Side chain choices in a minibinder against a metal-binding protein

A methionine in a glycine-rich loop was the most distinctive residue of the site on this target, a metal-binding protein. Beside it lay a largely hydrophobic helical surface bordered by charged side chains. The binder was a 75-residue miniprotein that faced the site with two helices and the loop between them.

Target sequence: MKKILIVSCNNIRDNHCIGCLKCFKALSRREGEFARYKDEEVEVVGWTTCGGCPGMVIPRVMLVQELAKHYENDYDVIHLGTCMVKATTVSKCQLDLEFIKDKLQTLFGKEVVIGTHTY

Starting binder sequence: QSFYEEFKEVVKELVEMGILSESGIRRGYREFFIVKAVEKGIYDYSEEELEEYVDFFMEQYDEENAEELFDEKFN

Structure prediction before any mutation:
Amino acid sequence: MKKILIVSCNNIRDNHCIGCLKCFKALSRREGEFARYKDEEVEVVGWTTCGGCPGMVIPRVMLVQELAKHYENDYDVIHLGTCMVKATTVSKCQLDLEFIKDKLQTLFGKEVVIGTHTY
Amino acid sequence: QSFYEEFKEVVKELVEMGILSESGIRRGYREFFIVKAVEKGIYDYSEEELEEYVDFFMEQYDEENAEELFDEKFN
């Protein structure tokens, strides 16, 4: 059983995806970055966002992790959504996803995966 | 040592690196209050009480950041 946290782009979640249906479809079908779980059961512990522009992913995830511990359902892996990748490459998002990945791994000792679904 | 002090240290580090904005700091402490309220089973606070809490932390944080930024700009 893998327990995962998903982090989405705040703007894309509210203005384009409006339900993150591509992420949950990809998870159910073990596609994209979820293909790594094809032989495992997966639980989504939480689904949060970067917090809006400018993003606050690192302090927000620190707080989300505190709540996950409080509810006794900590997660193992953090997925930074494909929407965040798109926001940083074809839009105005200034987040440095590789820096965020490294920082979250250092702070919490958890695996961080950049990506969810494919387009 | 405490979660509060750890959170403040992370926020301070990100501000010093120029990664976290003042609006991000404000949202961070707003959410920090919410997390602590949930942990204590407290749900009956008003929006005004929440904003007063955030204002208290922003005032102390803003003074430190404002002085540092002023010196950098005018030295």

All structures and binding outcomes here were predicted computationally, and none was measured in an assay. Every mutation was made in the binder, and each variant was compared with its parent, meaning the best design up to that point.

1. Mutating lysine 36 to asparagine was predicted to be severely damaging. In the parent, this helix 2 lysine only grazed the target's Glu66, and the variant could not be placed on the target with confidence. So slight a contact did not explain so large an effect. Asparagine's poor fit in helices may have contributed, as may the loss of a positive charge near an acidic residue. The parent was kept.

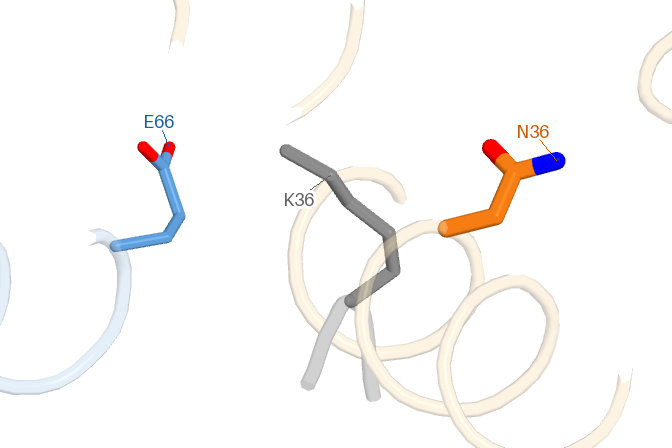
Lysine 36 to asparagine, laid onto the parent's pose near target Glu66, with the old side chain in gray, the new one in orange and target residues in blue. Here and below, any dashes link polar atoms that lie close in one sampled model; the text goes by what most predictions agree on, which may be fewer bonds.

2. Shortening glutamate 39 to aspartate was predicted to be damaging. Glu39, on the binder's helix 2, rested against target His70 and lay close to the like charge of target Glu66. No reliable pose emerged with aspartate. It kept the negative charge while offering less reach and less helix stability, so it plausibly weakened the packing without removing the repulsion. The mutation was dropped.

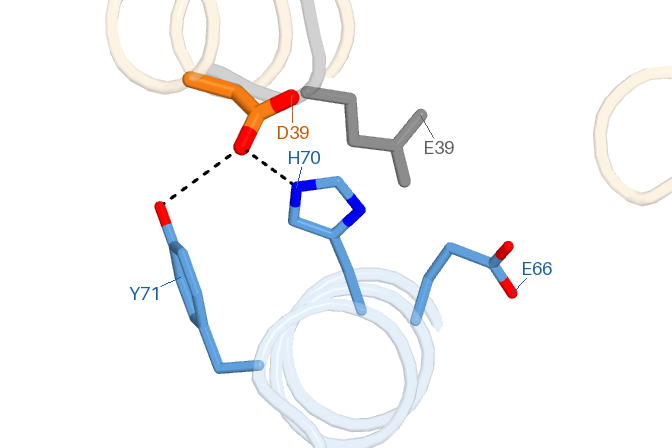
Glutamate 39 to aspartate, with target Glu66, His70 and Tyr71.

3. For glutamate 6 to glycine, the predicted effect was damaging. The glutamate, in helix 1, made only glancing contact with target Met62, and the variant's binding position was uncertain. Since there was little contact to lose, the likelier cause was that glycine loosened the helix. The parent stayed as it was.

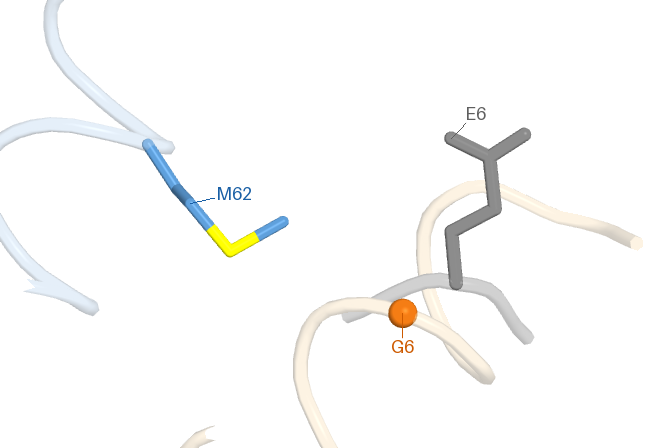
Glutamate 6 to glycine, beside target Met62.

4. Changing valine 10 to tyrosine came out as strongly damaging in the prediction. The valine projected from helix 1 onto the target's Met62, whereas the tyrosine variant gave no dependable complex. A large aromatic ring probably could not fit where a compact branched side chain had sat, and valine was retained.

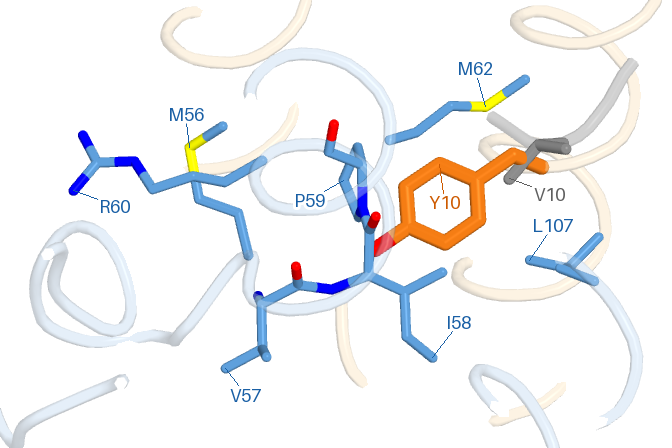
Valine 10 to tyrosine, laid onto the parent's pose among target residues including Ile58, Pro59, Met62 and Leu107.

5. The mutation of phenylalanine 7 to methionine was predicted to be highly damaging. From helix 1, the ring had covered a hydrophobic patch formed by target Pro59, Met62 and Leu63. The variant had no trustworthy pose to inspect and was set aside. Methionine is also nonpolar, which suggested that the patch called for the breadth and rigidity of a ring as well.

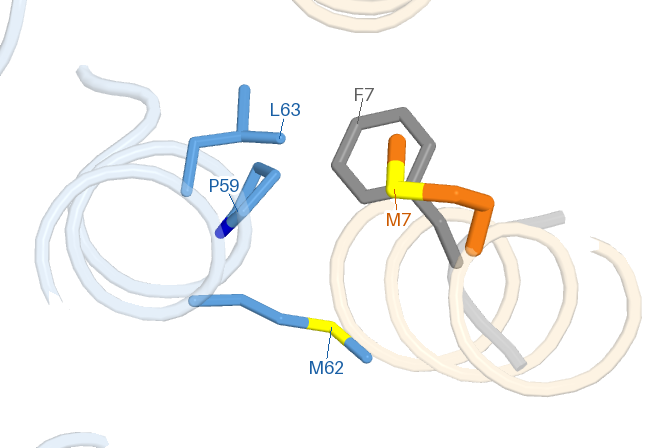
Phenylalanine 7 to methionine, superimposed on the parent's pose with target Pro59, Met62 and Leu63.

6. Together, phenylalanine 3 to histidine and phenylalanine 32 to isoleucine were predicted to be severely damaging. In the parent, Phe3 of helix 1 lay against target Met62, Leu63 and Glu66, while Phe32 reached the same leucine from helix 2. The variant could not be confidently positioned. Poorer hydrophobic cover around that leucine was a reasonable explanation, although the blame could not be divided between the mutations. Neither was kept.

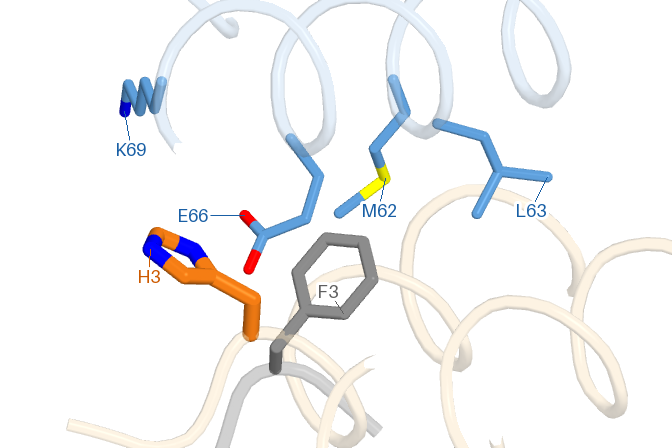
Phenylalanine 3 to histidine, laid onto the parent's pose with target Met62, Leu63, Glu66 and Lys69.

7. Trimming arginine 27 to alanine had a strongly damaging predicted effect. This helix 2 arginine had hydrogen bonded to the backbone of target Gly51 and leaned on Met56, the methionine of the target's loop. Glycine-rich loops leave their backbone accessible to a long hydrogen bond donor, a role that alanine cannot fill. That loss may have been why no reliable pose was found. Arginine stayed.

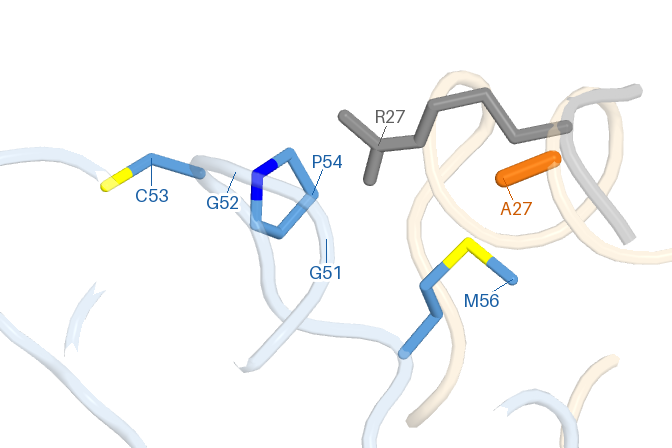
Arginine 27 to alanine, overlaid on the parent's pose beside target Gly51, Gly52, Cys53, Pro54 and Met56.

8. Mutating phenylalanine 7 to valine was predicted to be very damaging, and the parent was retained. The variant's placement was uncertain, but valine was probably too short to span target Pro59, Met62 and Leu63 as the ring had. As with methionine at this position, hydrophobicity alone seemed insufficient.

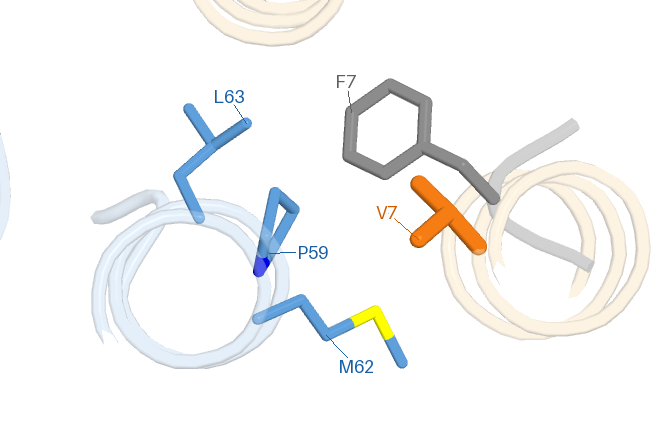
Phenylalanine 7 to valine, facing target Pro59, Met62 and Leu63.

9. Changing glycine 28 to alanine was predicted to be advantageous. The glycine, in helix 2, had only brushed target Met56 and Leu63. Alanine touched them just as lightly and also grazed target Pro59, while the binder's Glu6 settled onto target Met62. These small changes hardly explained the gain, so the methyl group may have acted mainly by steadying the helix. This variant became the parent.

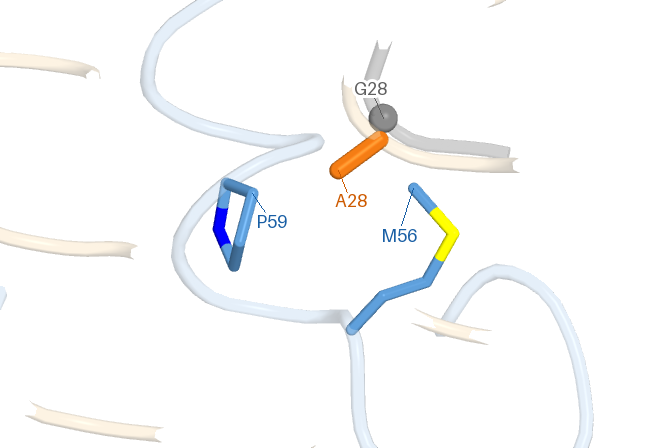
Glycine 28 to alanine, near target Met56 and Pro59.

10. The pairing of phenylalanine 3 to tryptophan with phenylalanine 7 to tyrosine was predicted to be damaging. The binder's Trp3 still met target Leu63 and Glu66 and added a hydrogen bond to the latter, but both it and binder Glu6 lost their packing against target Met62. Binder Tyr7 kept the contacts of the original ring. The new hydrogen bond apparently did not make up for poorer packing or for a hydroxyl in a nonpolar patch, though neither mutation was tested alone. Both were discarded.

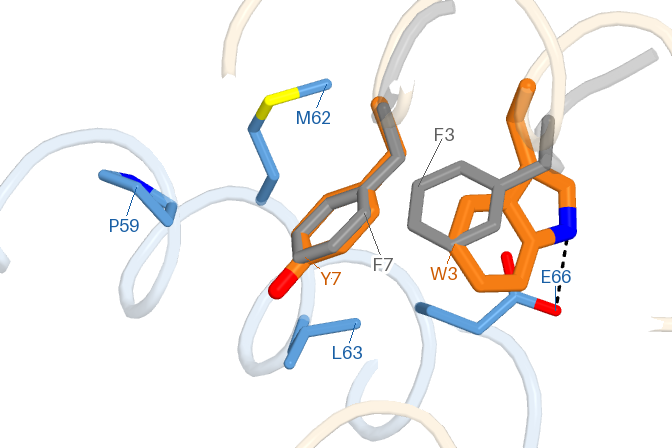
Phenylalanine 3 to tryptophan and phenylalanine 7 to tyrosine, with target Pro59, Met62, Leu63 and Glu66.

11. On its own, phenylalanine 3 to asparagine was damaging in the prediction. Where the ring had lain across target Met62, Leu63 and Glu66, asparagine scarcely reached Glu66. This isolated change supported the view that the position needed a broad nonpolar surface, and phenylalanine remained.

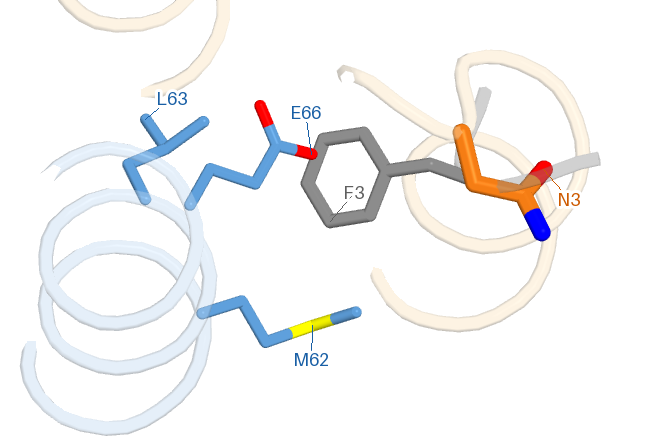
Phenylalanine 3 to asparagine, with target Met62, Leu63 and Glu66.

12. With valine 35 to histidine, the predicted result was damaging. In the parent, this helix 2 valine sat against target Leu63 and Leu67. Histidine kept those contacts and extended to target Glu66. Elsewhere, binder Glu31 gained contact with target Met56, but binder Phe32 came away from target Leu63. The larger, more polar ring may have suited the leucines poorly and disturbed nearby packing. It was not carried forward.

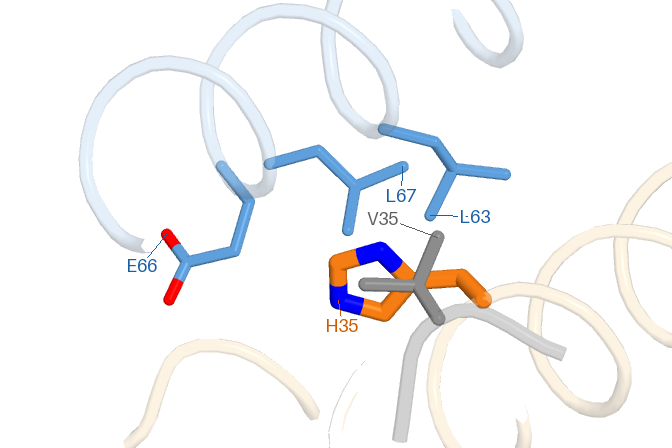
Valine 35 to histidine, against target Leu63, Glu66 and Leu67.

13. Mutating isoleucine 19 to lysine was predicted to be advantageous. In the parent, this loop residue only skimmed target Pro54, Gly55 and Phe99. Lysine formed a salt bridge with target Asp96 and lay against Phe99, a combination that probably suited its hydrocarbon stem and charged tip. The binder also gained contacts from Leu20 to target Pro59 and from Ser21 to target Pro54, and its Arg27 hydrogen bonded to the backbone of target Gly52. Lys19 joined Ala28 in the new parent.

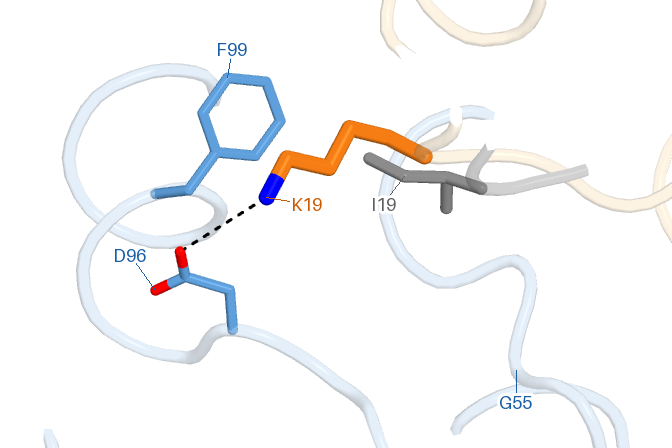
Isoleucine 19 to lysine, with target Gly55, Asp96 and Phe99.

14. Combining glycine 24 to isoleucine with glutamate 39 to isoleucine had an advantageous predicted effect. Both sat in helix 2. The glycine had hardly reached target Met56, whereas Ile24 nestled against target Pro54 and Met56. Binder Ile39 kept the contact with target His70 and rested on target Glu66 with no clash of charges. Binder Glu31 gained contact with target Met56, while Leu14 and Ala28 lost packing against target Pro59 and Arg27 lost a hydrogen bond to the backbone of target Pro54. Filling a gap and removing a repulsion were both plausible benefits, but they could not be separated. Both mutations passed into the parent.

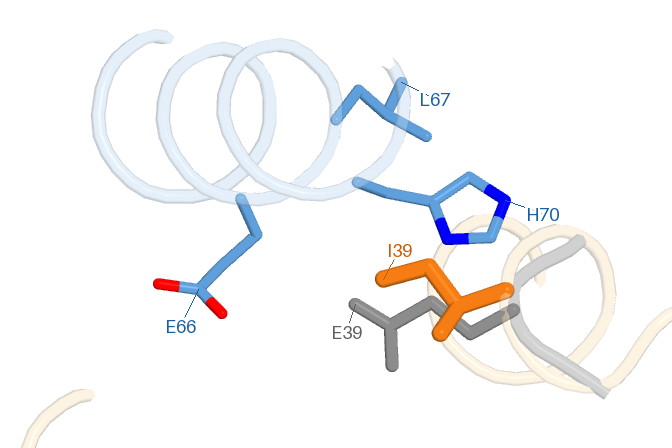
Glutamate 39 to isoleucine, with target Glu66, Leu67 and His70.

15. A variant carrying phenylalanine 3 to leucine and leucine 14 to lysine was predicted to be severely damaging. Binder Leu3 kept only the contact with target Glu66, giving up Met62 and Leu63. Further along helix 1, Leu14 had sat against target Ile58 and Phe99, but the lysine met target Met56 instead. The interface appeared to shift, as binder Val10 picked up target Ile58 and Pro59 and binder Val11 reached target Met56. Meanwhile, binder Lys19 lost target Asp96 and Phe99, and binder Leu20 left target Pro59. The missing ring, the charge at a hydrophobic position, or both could have been responsible. The parent was unchanged.

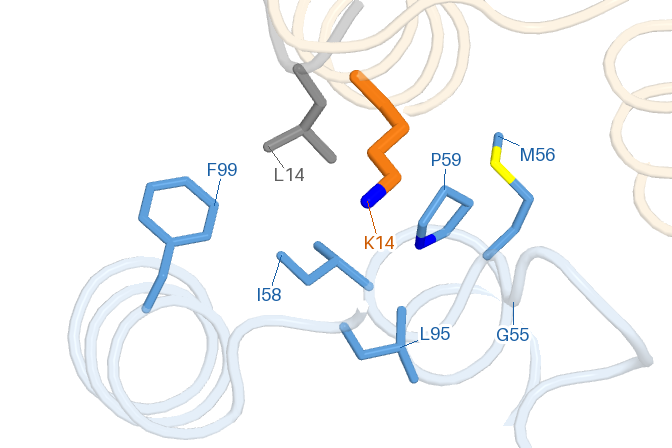
Leucine 14 to lysine, among target residues including Met56, Ile58, Pro59 and Phe99.

16. Making lysine 19 to methionine alongside glutamate 31 to valine was predicted to be damaging. In the binder's loop, Met19 still touched target Asp96 and Phe99 but could form no salt bridge. On helix 2, Val31 kept the contact with target Met56 and added Leu63, while giving up the salt bridge to target Arg60. Nonpolar contact apparently did not replace the charge pairing, though the cost of each mutation alone was unknown. Neither was adopted.

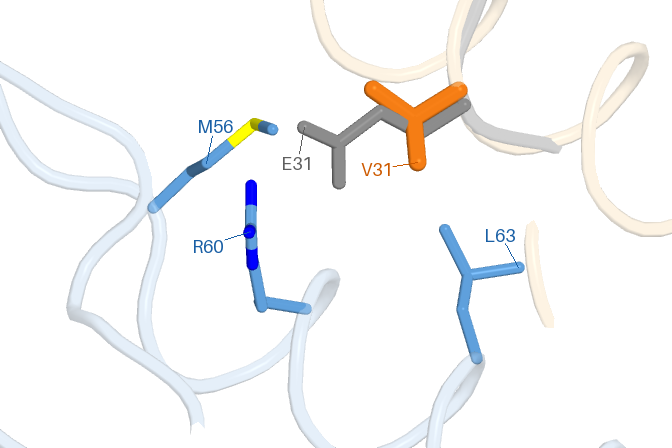
Glutamate 31 to valine, with target Met56, Arg60 and Leu63.

The best design overall was variant 14, which carried glycine 28 to alanine, isoleucine 19 to lysine, glycine 24 to isoleucine and glutamate 39 to isoleucine. It ranked far above the starting binder, and its interface was predicted with confidence.

Final binder sequence: QSFYEEFKEVVKELVEMGKLSESIIRRAYREFFIVKAVIKGIYDYSEEELEEYVDFFMEQYDEENAEELFDEKFN

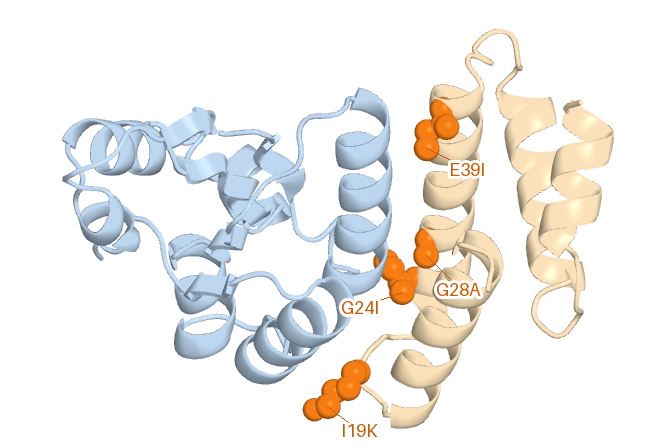
The whole final complex, with the target in pale blue, the binder in pale orange and the side chains that differ from the start as orange spheres.

Taken together, the predictions favored a closely fitted hydrophobic center over the target's Pro59, Met62, Leu63 and Leu67. The binder supplied it with phenylalanines at positions 3, 7 and 32 and compact valines at 10 and 35, while its Leu14 covered target Ile58 and Phe99. Facing the target's Met56 loop, the preferred binder had arginine at 27 for backbone hydrogen bonds, alanine at 28 and isoleucine at 24. At the rim it paired Lys19 with target Asp96 and Glu31 with target Arg60, and placed an uncharged Ile39 beside target Glu66. The evidence for binder Leu14, Ile24, Glu31, Phe32 and Ile39 came only from paired mutations and was therefore less direct.

The predictions argued against replacing the central phenylalanines, putting bulky rings in place of the valines, shortening Arg27 or trading the rim's salt bridges for nonpolar contact. They also disfavored residues that suit helices poorly, such as glycine at binder position 6, asparagine at 36 and aspartate at 39, even where the original side chain made little contact with the target.